The target is an EVE domain-containing protein from Halobacteria.

Target sequence: MAYFWLNQKETDGSNYYDEIGEVYHYRENTPGYTQLSAGDEFVYYRPGECKLFGTGEIDRIEKETRNPDADSAVVEYFAHIISYQPFDPPIHLRDNPGVTDEISFLREKPGLTGVPQHSIHQISREDFETILAAAEKQTEAAELTEKQENL

Starting minibinder sequence: QVPLSSLSPRERLNLAQAARALRRRRRAVGGDAAARERAVREVVEKYRDQDKSVARYLSYDEYRSLVLRLA

Predicted complex (target, then binder):
């Protein structure tokens, strides 16, 4: 079992096959495409907004050749997701130096220069668990704020 | 009685989100006892079903007890 940071762009027209929490789509030329396997766990990262916004498990990976009769045949991969949990609120990396200081590939780097630029990036169990603990803490913090607003 | 330290990070996150959802529902329904019991059942069923590990590892009653303890 391995742990992954998956870049997910919501509005990219080339990603018509993505369904948040249900299917992660990628192609055979995507860096890291051979690393993802059934049973692996992940966090979603949204580039641009610089946020971690959910976690899930890969149930199975389906592959399909598009345009099989063409010289430019493309193998598409569909990682089917189970146990998806959105982060509410999400972890905005720009607002959370305590989180970025604890993640091995982000700490001690200026700004967010350590953020993986490839769609599929393997991370350590410790970094994965740090992210989930941060999501739990933000859930608790948001509840306390809601209570204070109702006093 | 399941200790919180025995739970994985995913199970703990799921519980934190369920507890927050229950508190929101309780504030919305006020003091009506029947509505409060429905809120508990609905939140517990939704969040327990959301995570495969939670649904397999924790019975309905075990999960309900944890959510109520945290809420």
């Amino acid at each position: 079992m391995a742990y992954f940071w998956l870049n997910q762009k919501e509005t990219d027209g080339s990603n018509y096959y993505d369904e948040i929490g249900e299917v992660y789509h990628y192609r055979e030329n995507t860096p890291g495409y051979t690393q993802l396997s059934a049973g692996d766990e992940f966090v979603y990262y949204r580039p641009g907004e610089c946020k971690l916004f959910g976690t899930g498990e890969i149930d199975r990976i389906e592959k399909e050749t598009r345009n099989p009769d063409a010289d430019s045949a493309v193998v598409e991969y569909f990682a089917h997701i189970i146990s998806y949990q959105p982060f509410d609120p999400p972890i905005h990396l720009r607002d959370n130096p305590g989180v970025t200081d604890e993640i091995s590939f982000l700490r001690e780097k200026p700004g967010l220069t350590g953020v993986p630029q490839h769609s599929i990036h393997q991370i350590s169990r410790e970094d994965f668990e740090t992210i989930l603990a941060a999501a739990e803490k933000q859930t608790e913090a948001a509840e306390l704020t809601e209570k204070q607003e109702n006093l | 009685q399941v200790p919180l330290s025995s739970l994985s990070p995913r199970e703990r996150l799921n519980l934190a989100q369920a507890a927050r959802a229950l508190r929101r529902r309780r504030r919305a329904v006020g003091g009506d006892a029947a509505a409060r019991e429905r809120a508990v059942r609905e939140v517990v069923e939704k969040y327990r079903d959301q995570d495969k590990s939670v649904a397999r590892y924790l019975s309905y009653d075990e999960y309900r007890s944890l959510v109520l303890r945290l809420a």

All structures and effects on binding described here are computed predictions, not measurements.

## Design 1: Gln17

The change is Gln17 to Pro, in the binder's first helix, where the glutamine hydrogen-bonds to the backbone of target Pro86. It is expected to hurt binding severely relative to the starting design, which remains the reference. No reliable pose emerges. Proline cannot donate that hydrogen bond and probably distorts the helix that carries most of the interface.

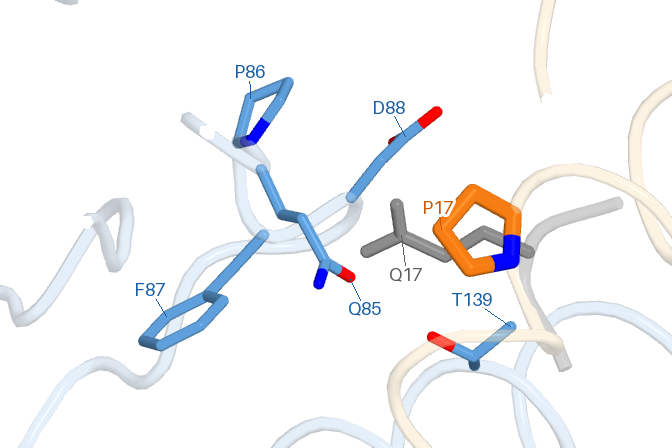
Gln17 to Pro laid onto the reference pose near target Pro86, with the old side chain gray, the new one orange and target residues blue. The close-ups each come from a single predicted structure, whose polar contacts are dashed; the text follows the consensus of the predictions, so the two can differ.

## Design 2: Gln17 and Arg27

Binder Gln17 to Glu comes with Arg27 to Ser. Besides the glutamine's bond to target Pro86, this affects the arginine's salt bridges to target Glu143 and Glu146. The pair is expected to reduce affinity and is dropped. Glu17 turns to target Gln85 and Thr139, Ser27 makes no lasting contact, and binder Arg10 loses its backbone hydrogen bonds. Glutamate's inability to donate to a backbone carbonyl may contribute.

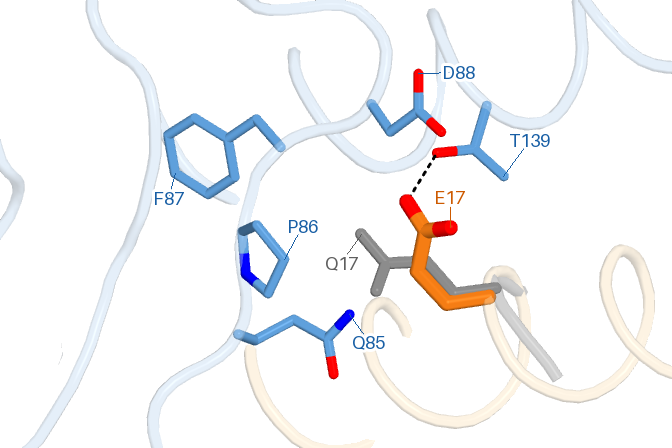
Gln17 to Glu, with target Gln85, Pro86 and Thr139.

## Design 3: Gln17 and Ser53

Here Gln17 to Pro, at the binder's link to target Pro86, accompanies Ser53 to Asn in the third helix, where the serine grazes target Ser83. A large loss of affinity is expected, so the reference stands. The complex cannot be modelled confidently. Proline alone does the same, leaving the asparagine's effect unknown.

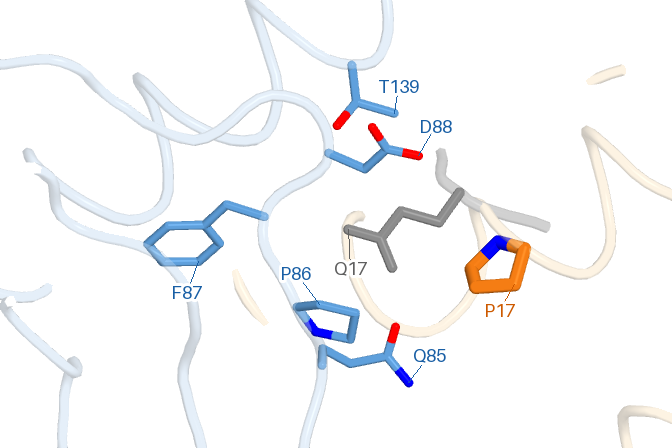
Gln17 to Pro beside the target's Gln85 to Asp88 loop.

## Design 4: Arg12, Leu13 and Arg24

The binder takes Arg12 to Leu, Leu13 to Ile and Arg24 to Gln. Arg12 pairs with target Glu136, Leu13 rests against target Phe87, Ala135 and Glu136, and Arg24 bridges to target Asp88 and Glu146. Together the changes are expected to hurt badly, and none is kept. There is no dependable pose to inspect, but removing salt bridges while reshaping a central hydrophobic contact plausibly costs too much.

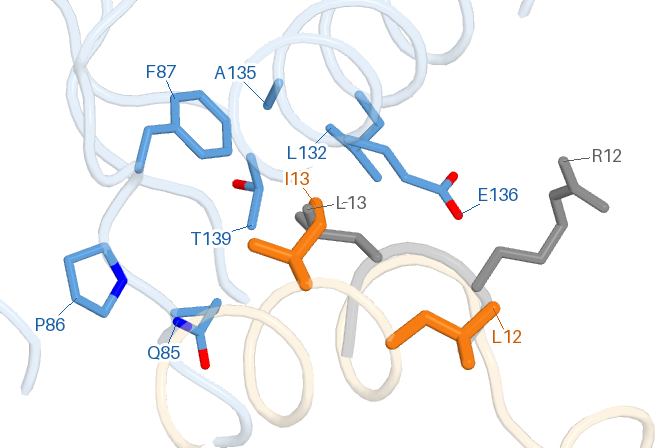
Leu13 to Ile and Arg12 to Leu, with target Phe87, Ala135 and Glu136.

## Design 5: Glu11 and Arg26

Glu11 to Gln and Arg26 to Tyr alter first-helix binder residues that have no steady hold on the target. This design is expected to enhance affinity and becomes the reference. Neither new side chain engages the target, though binder Arg10 trades its hydrogen bond to the target Gly56 backbone for one to Thr55. The contacts do not really explain the gain.

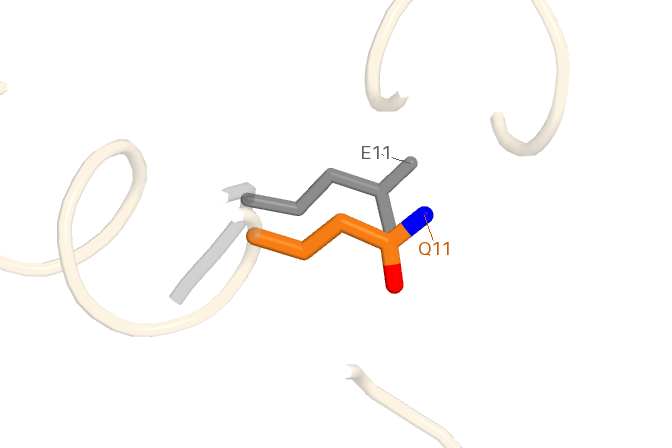
Glu11 to Gln, with no target residue close enough to draw.

## Design 6: Pro9, Gln11 and Gln50

The binder changes are Pro9 to Ile, Gln11 back to Glu, and Gln50 to Tyr. Pro9 lies against target Glu129 and Leu132, Gln11 makes no contact, and Gln50, in the second helix, hydrogen-bonds to the target Tyr84 backbone. The combination is expected to reduce affinity sharply and is set aside. Ile9 touches target Leu132 and Ala133, while Tyr50 leans on target Pro86 without the backbone bond. Losing that bond, or proline's rigidity near the helix start, could be responsible, as could undoing Gln11.

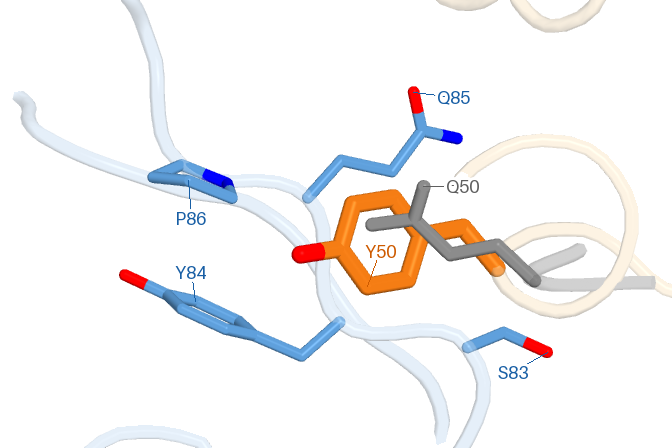
Gln50 to Tyr, with target Tyr84 and Pro86.

## Design 7: Ala16, Arg20 and Arg23

Ala16 to Leu, Arg20 to Asn and Arg23 to Lys run along the binder's first helix. Ala16 sits against target Thr139. Arg20 bonds to the target Asp88 backbone and pairs with Asp88 and Glu146, and Arg23 pairs with target Glu143. These changes are expected to hurt greatly, leaving the reference in place. Leu16 moves to target Glu136, Asn20 bonds to the target Thr139 backbone, and Lys23 touches Glu143 without a salt bridge. Short, neutral asparagine probably cannot replace arginine's reach across this acidic patch, though its effect is not isolated.

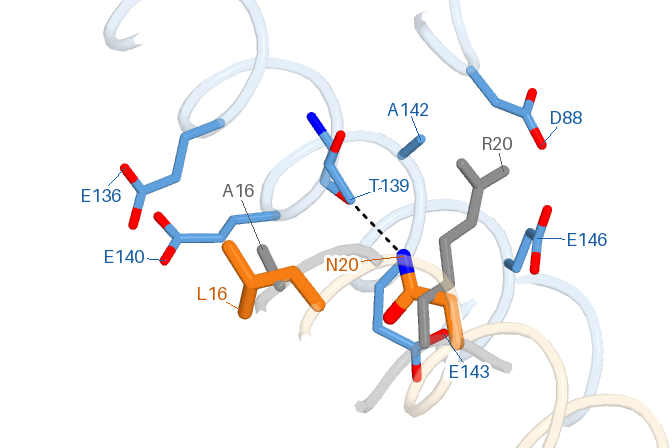
Arg20 to Asn and Ala16 to Leu, with target Asp88, Thr139 and Glu146.

## Design 8: Arg10, Gln50 and Asp51

This design combines Arg10 to Lys, Gln50 to His and Asp51 to Glu. Binder Arg10 pairs with target Glu41 and hydrogen-bonds to Thr55 and the Ser83 backbone. Binder Gln50 bonds to target Tyr84, and the loop residue Asp51 to target Gln85. Lower affinity is expected, and the changes are discarded. His50 and Glu51 preserve those bonds, whereas Lys10 keeps the salt bridge but not the hydrogen bonds. This suggests that charge alone cannot replace arginine's branched tip.

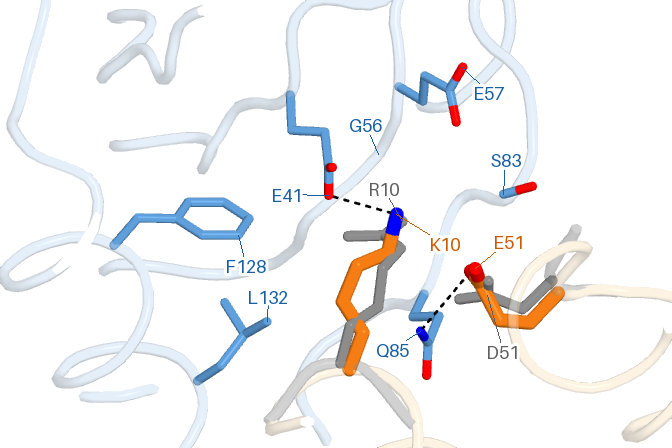
Arg10 to Lys and Asp51 to Glu, with target Glu41, Ser83 and Gln85.

## Design 9: Leu13, Asn14 and Arg20

In the binder, Leu13 to Phe joins Asn14 to Asp and Arg20 to Leu. Leu13 nestles by target Phe87 and Ala135, Asn14 makes a backbone-mediated bond with target Gln85, and Arg20 links target Asp88 and Glu146. The set is expected to hurt severely and is not retained. No convincing pose is found. Crowding by phenylalanine and a shift toward negative charge against an acidic surface are both plausible causes.

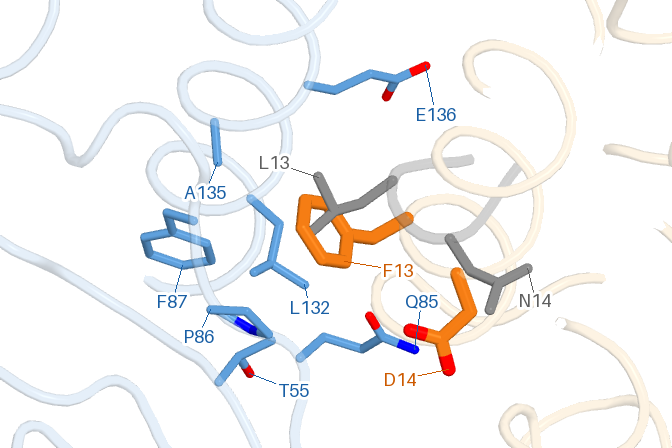
Leu13 to Phe and Asn14 to Asp, with target Gln85, Phe87 and Ala135.

## Design 10: Leu4, Arg27 and Asp49

The binder receives Leu4 to Arg, Arg27 to Met and Asp49 to Asn. Leu4, in the opening loop, and Asp49, in the second helix, have no stable target contacts. Arg27 pairs with target Glu143 and Glu146 and touches Asn150. The changes are expected to help, and all enter the reference. Arg4 forms salt bridges to target Glu136 and Glu140, Met27 only brushes Glu146, and Asn49 stays clear. The new pairing may outweigh the loss of Arg27's bridges and of binder Arg24's link to target Asp88, but no change is tested alone.

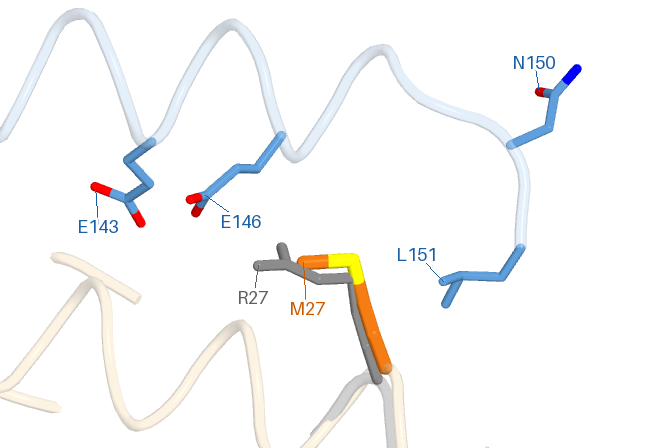
Arg27 to Met, with target Glu143, Glu146 and Asn150.

## Design 11: Arg23

Arg23 to Gly removes a binder side chain that rests on target Glu143 and Lys147. The change is expected to enhance affinity, giving a new reference. Glycine makes no steady contact. Since the arginine has no salt bridge in the preceding reference and lies near the positive Lys147, relief of repulsion is a likely reason.

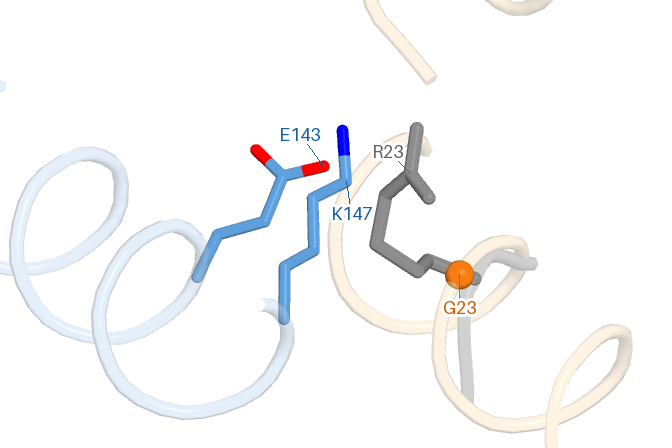
Arg23 to Gly, with target Glu143 and Lys147.

## Design 12: Arg12 and Arg24

Arg12 to Tyr and Arg24 to Asp replace the binder's salt-bridge partners for target Glu136 and Glu146, respectively. Affinity is expected to fall steeply, and neither change is adopted. The pose is too uncertain to read. Tyrosine cannot form the first bridge, and aspartate would probably be repelled at the second.

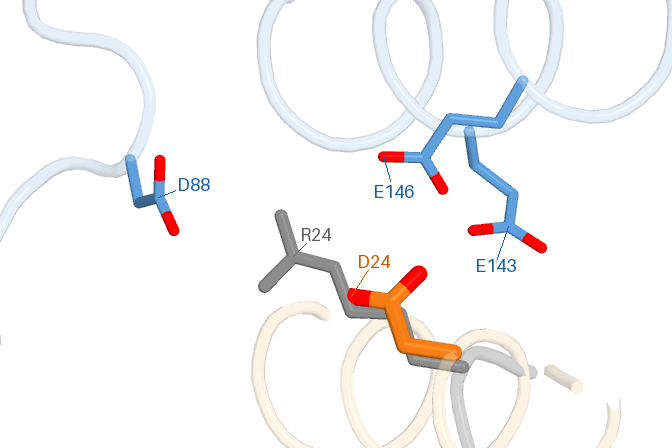
Arg24 to Asp, with target Asp88, Glu143 and Glu146.

## Design 13: Arg10

The sole change is Arg10 to Tyr, at the binder residue that engages target Glu41, Thr55, Ser83 and Gln85. It is expected to hurt, so arginine stays. The ring packs broadly, reaching target Phe128 and Leu132, and the bonds to Ser83 and Gln85 survive. The Glu41 salt bridge and Thr55 hydrogen bond do not, and binder Lys52 loses its bond to target Ser83. Packing apparently cannot make up for these polar contacts.

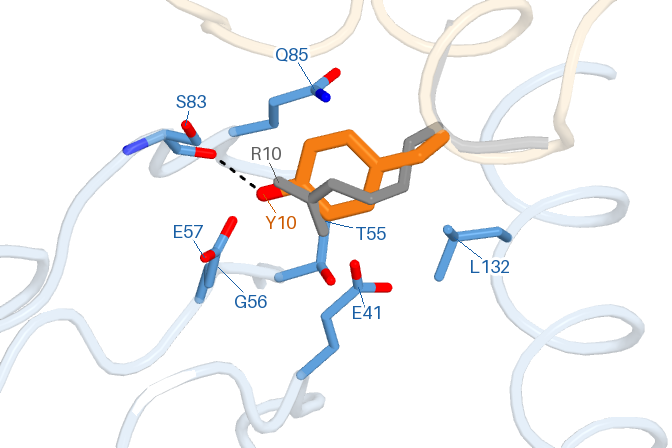
Arg10 to Tyr, with target Glu41, Thr55, Ser83 and Leu132.

## Design 14: Arg12 and Asp51

Arg12 to Glu is paired with Asp51 to Leu. Binder Arg12 bridges to target Glu136, while Asp51 touches target Ser83 and hydrogen-bonds to Gln85. This design is expected to reduce affinity greatly and goes no further. Glu12 puts a negative charge beside Glu136, Leu51 merely rests on Gln85, and binder Asn14 loses its Gln85 bond. Repulsion and lost hydrogen bonding probably add up.

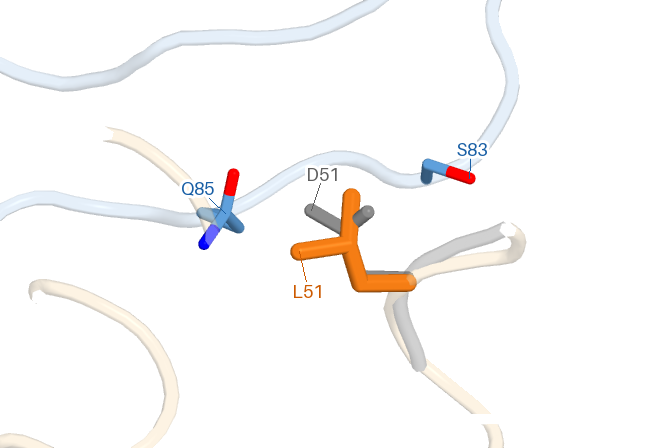
Asp51 to Leu, with target Ser83 and Gln85.

## Design 15: Arg10 and Met27

Arg10 to Asp comes with Met27 to Leu. The binder's arginine holds the network around target Glu41, and its methionine touches target Asn150. The pair is expected to hurt heavily, and the reference is unchanged. No trustworthy pose results. Aspartate is the likelier cause, being short and carrying the same charge as Glu41.

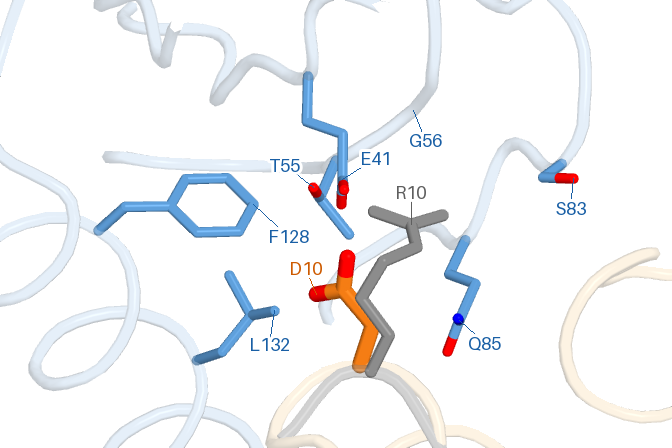
Arg10 to Asp laid onto the reference pose, with target Glu41, Thr55 and Ser83.

## Design 16: Arg12 and Ala19

The binder changes are Arg12 to Leu, at the salt bridge to target Glu136, and Ala19 to Gly, at a glancing contact with target Glu143. They are expected to reduce affinity and are not carried forward. The binder shifts: Leu12 only skims target Arg125, Gly19 touches nothing steadily, and Arg4 loses its salt bridges. Arg12 may help hold the helix in position, although glycine could also loosen it.

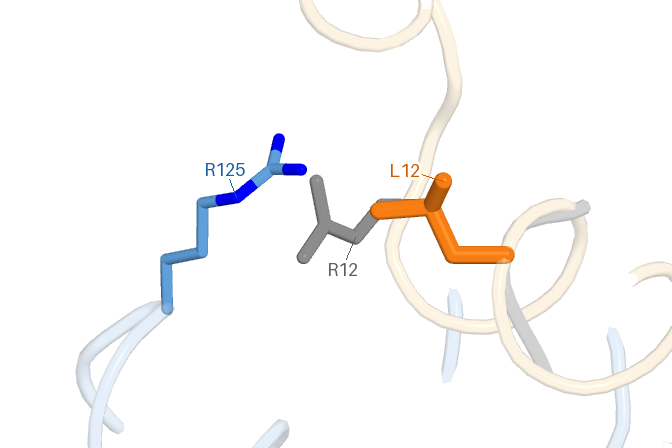
Arg12 to Leu near target Arg125, with the old binder laid onto the new pose.

## Design 17: Arg12

Arg12 to Phe alone replaces the binder side chain paired with target Glu136. The change is expected to hurt, and the reference keeps arginine. The pose again moves, with Phe12 out of contact, Arg4's bridges gone and binder Pro9 leaving target Leu132 for Tyr3. This single change supports the inference that Arg12's salt bridge sets the helix's position.

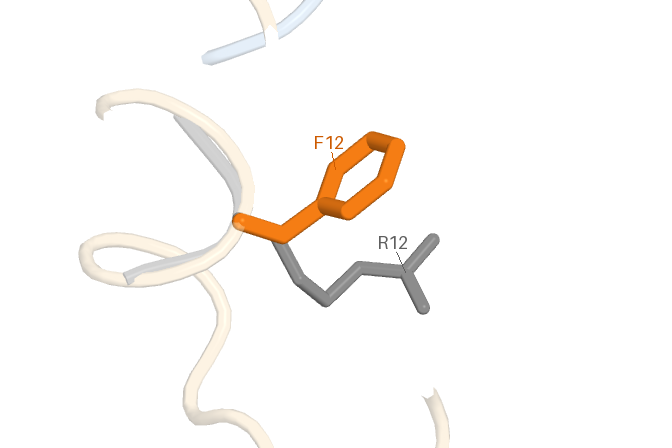
Arg12 to Phe, with the old binder laid onto the new pose and no target residue close enough to draw.

## Design 18: Asp51

Asp51 to Tyr changes the binder loop residue that touches target Ser83 and hydrogen-bonds to Gln85. A drop in affinity is expected, so aspartate remains. Tyrosine keeps only the Ser83 contact. As with leucine here, binder Asn14 loses its bond to target Gln85 and Arg10 its bond to target Thr55, suggesting that a compact hydrogen-bond acceptor helps organize this area.

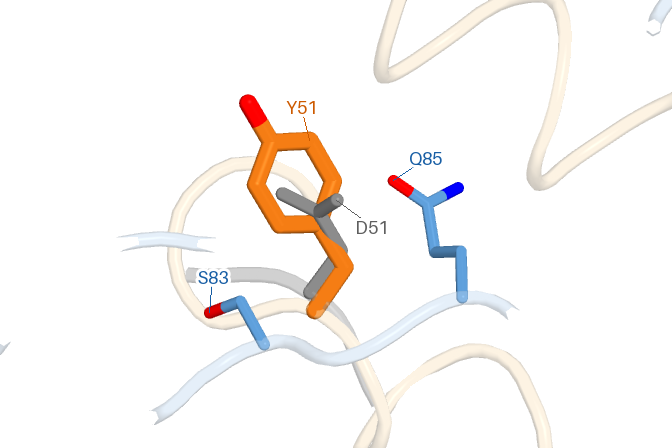
Asp51 to Tyr, with target Ser83 and Gln85.

## Design 19: Arg24 and Lys52

Arg24 to Gln accompanies Lys52 to Gly. Binder Arg24 pairs with target Glu146, while Lys52, in the third helix, pairs with target Glu57 and contacts Ile82 and Ser83. Affinity is expected to stay about the same, and the reference is retained. Gln24 hydrogen-bonds to Glu146, Gly52 just grazes Ser83, and binder Arg10 takes up a salt bridge to Glu57. These replacement contacts may offset the losses.

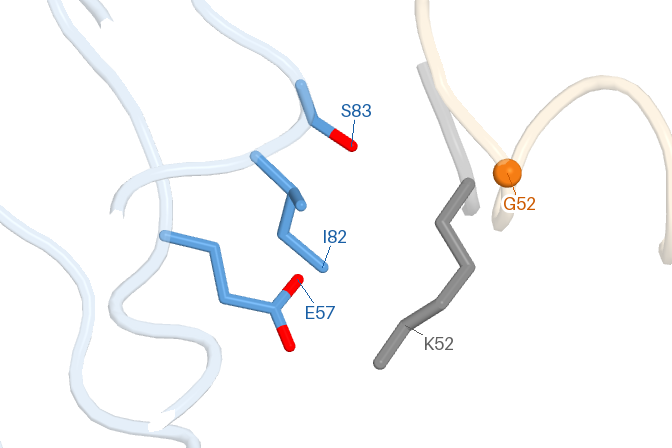
Lys52 to Gly, with target Glu57, Ile82 and Ser83.

## What the predictions favor

Design 11 is the best overall, with a confidently modelled interface and much stronger expected binding than the start. It carries Leu4 to Arg, Glu11 to Gln, Arg23 to Gly, Arg26 to Tyr, Arg27 to Met and Asp49 to Asn.

Final sequence: QVPRSSLSPRQRLNLAQAARALGRRYMAVGGDAAARERAVREVVEKYRNQDKSVARYLSYDEYRSLVLRLA

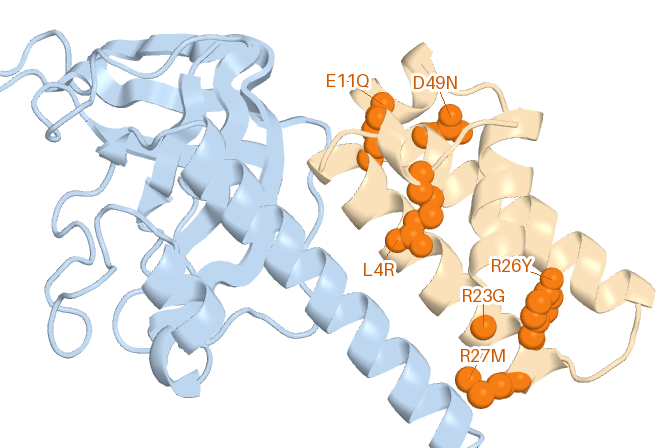
The final complex, with the target pale blue, the binder pale orange and side chains that differ from the start as orange spheres.

The predictions favor an unbroken first helix that presents arginines to the target's acidic residues. Single changes support binder Arg10 at target Glu41 and Arg12 at target Glu136. Combined changes also point to Arg20 by target Asp88 and Glu146, and Arg4 by target Glu136 and Glu140. Binder Pro9, Leu13 and Ala16 supply compact nonpolar packing and look worth keeping, though none is varied alone.

Along the target's Ser83 to Pro86 loop, the favored binder residues are hydrogen-bonding ones: Asn14, Gln17, Gln50 and Asp51. Binder positions 24, 27 and 52 appear more tolerant, and glycine is preferred to arginine at 23, beside target Lys147. The predictions argue against proline at binder position 17, acidic or aromatic residues at 10 and 12, and bulky hydrophobic residues at 51.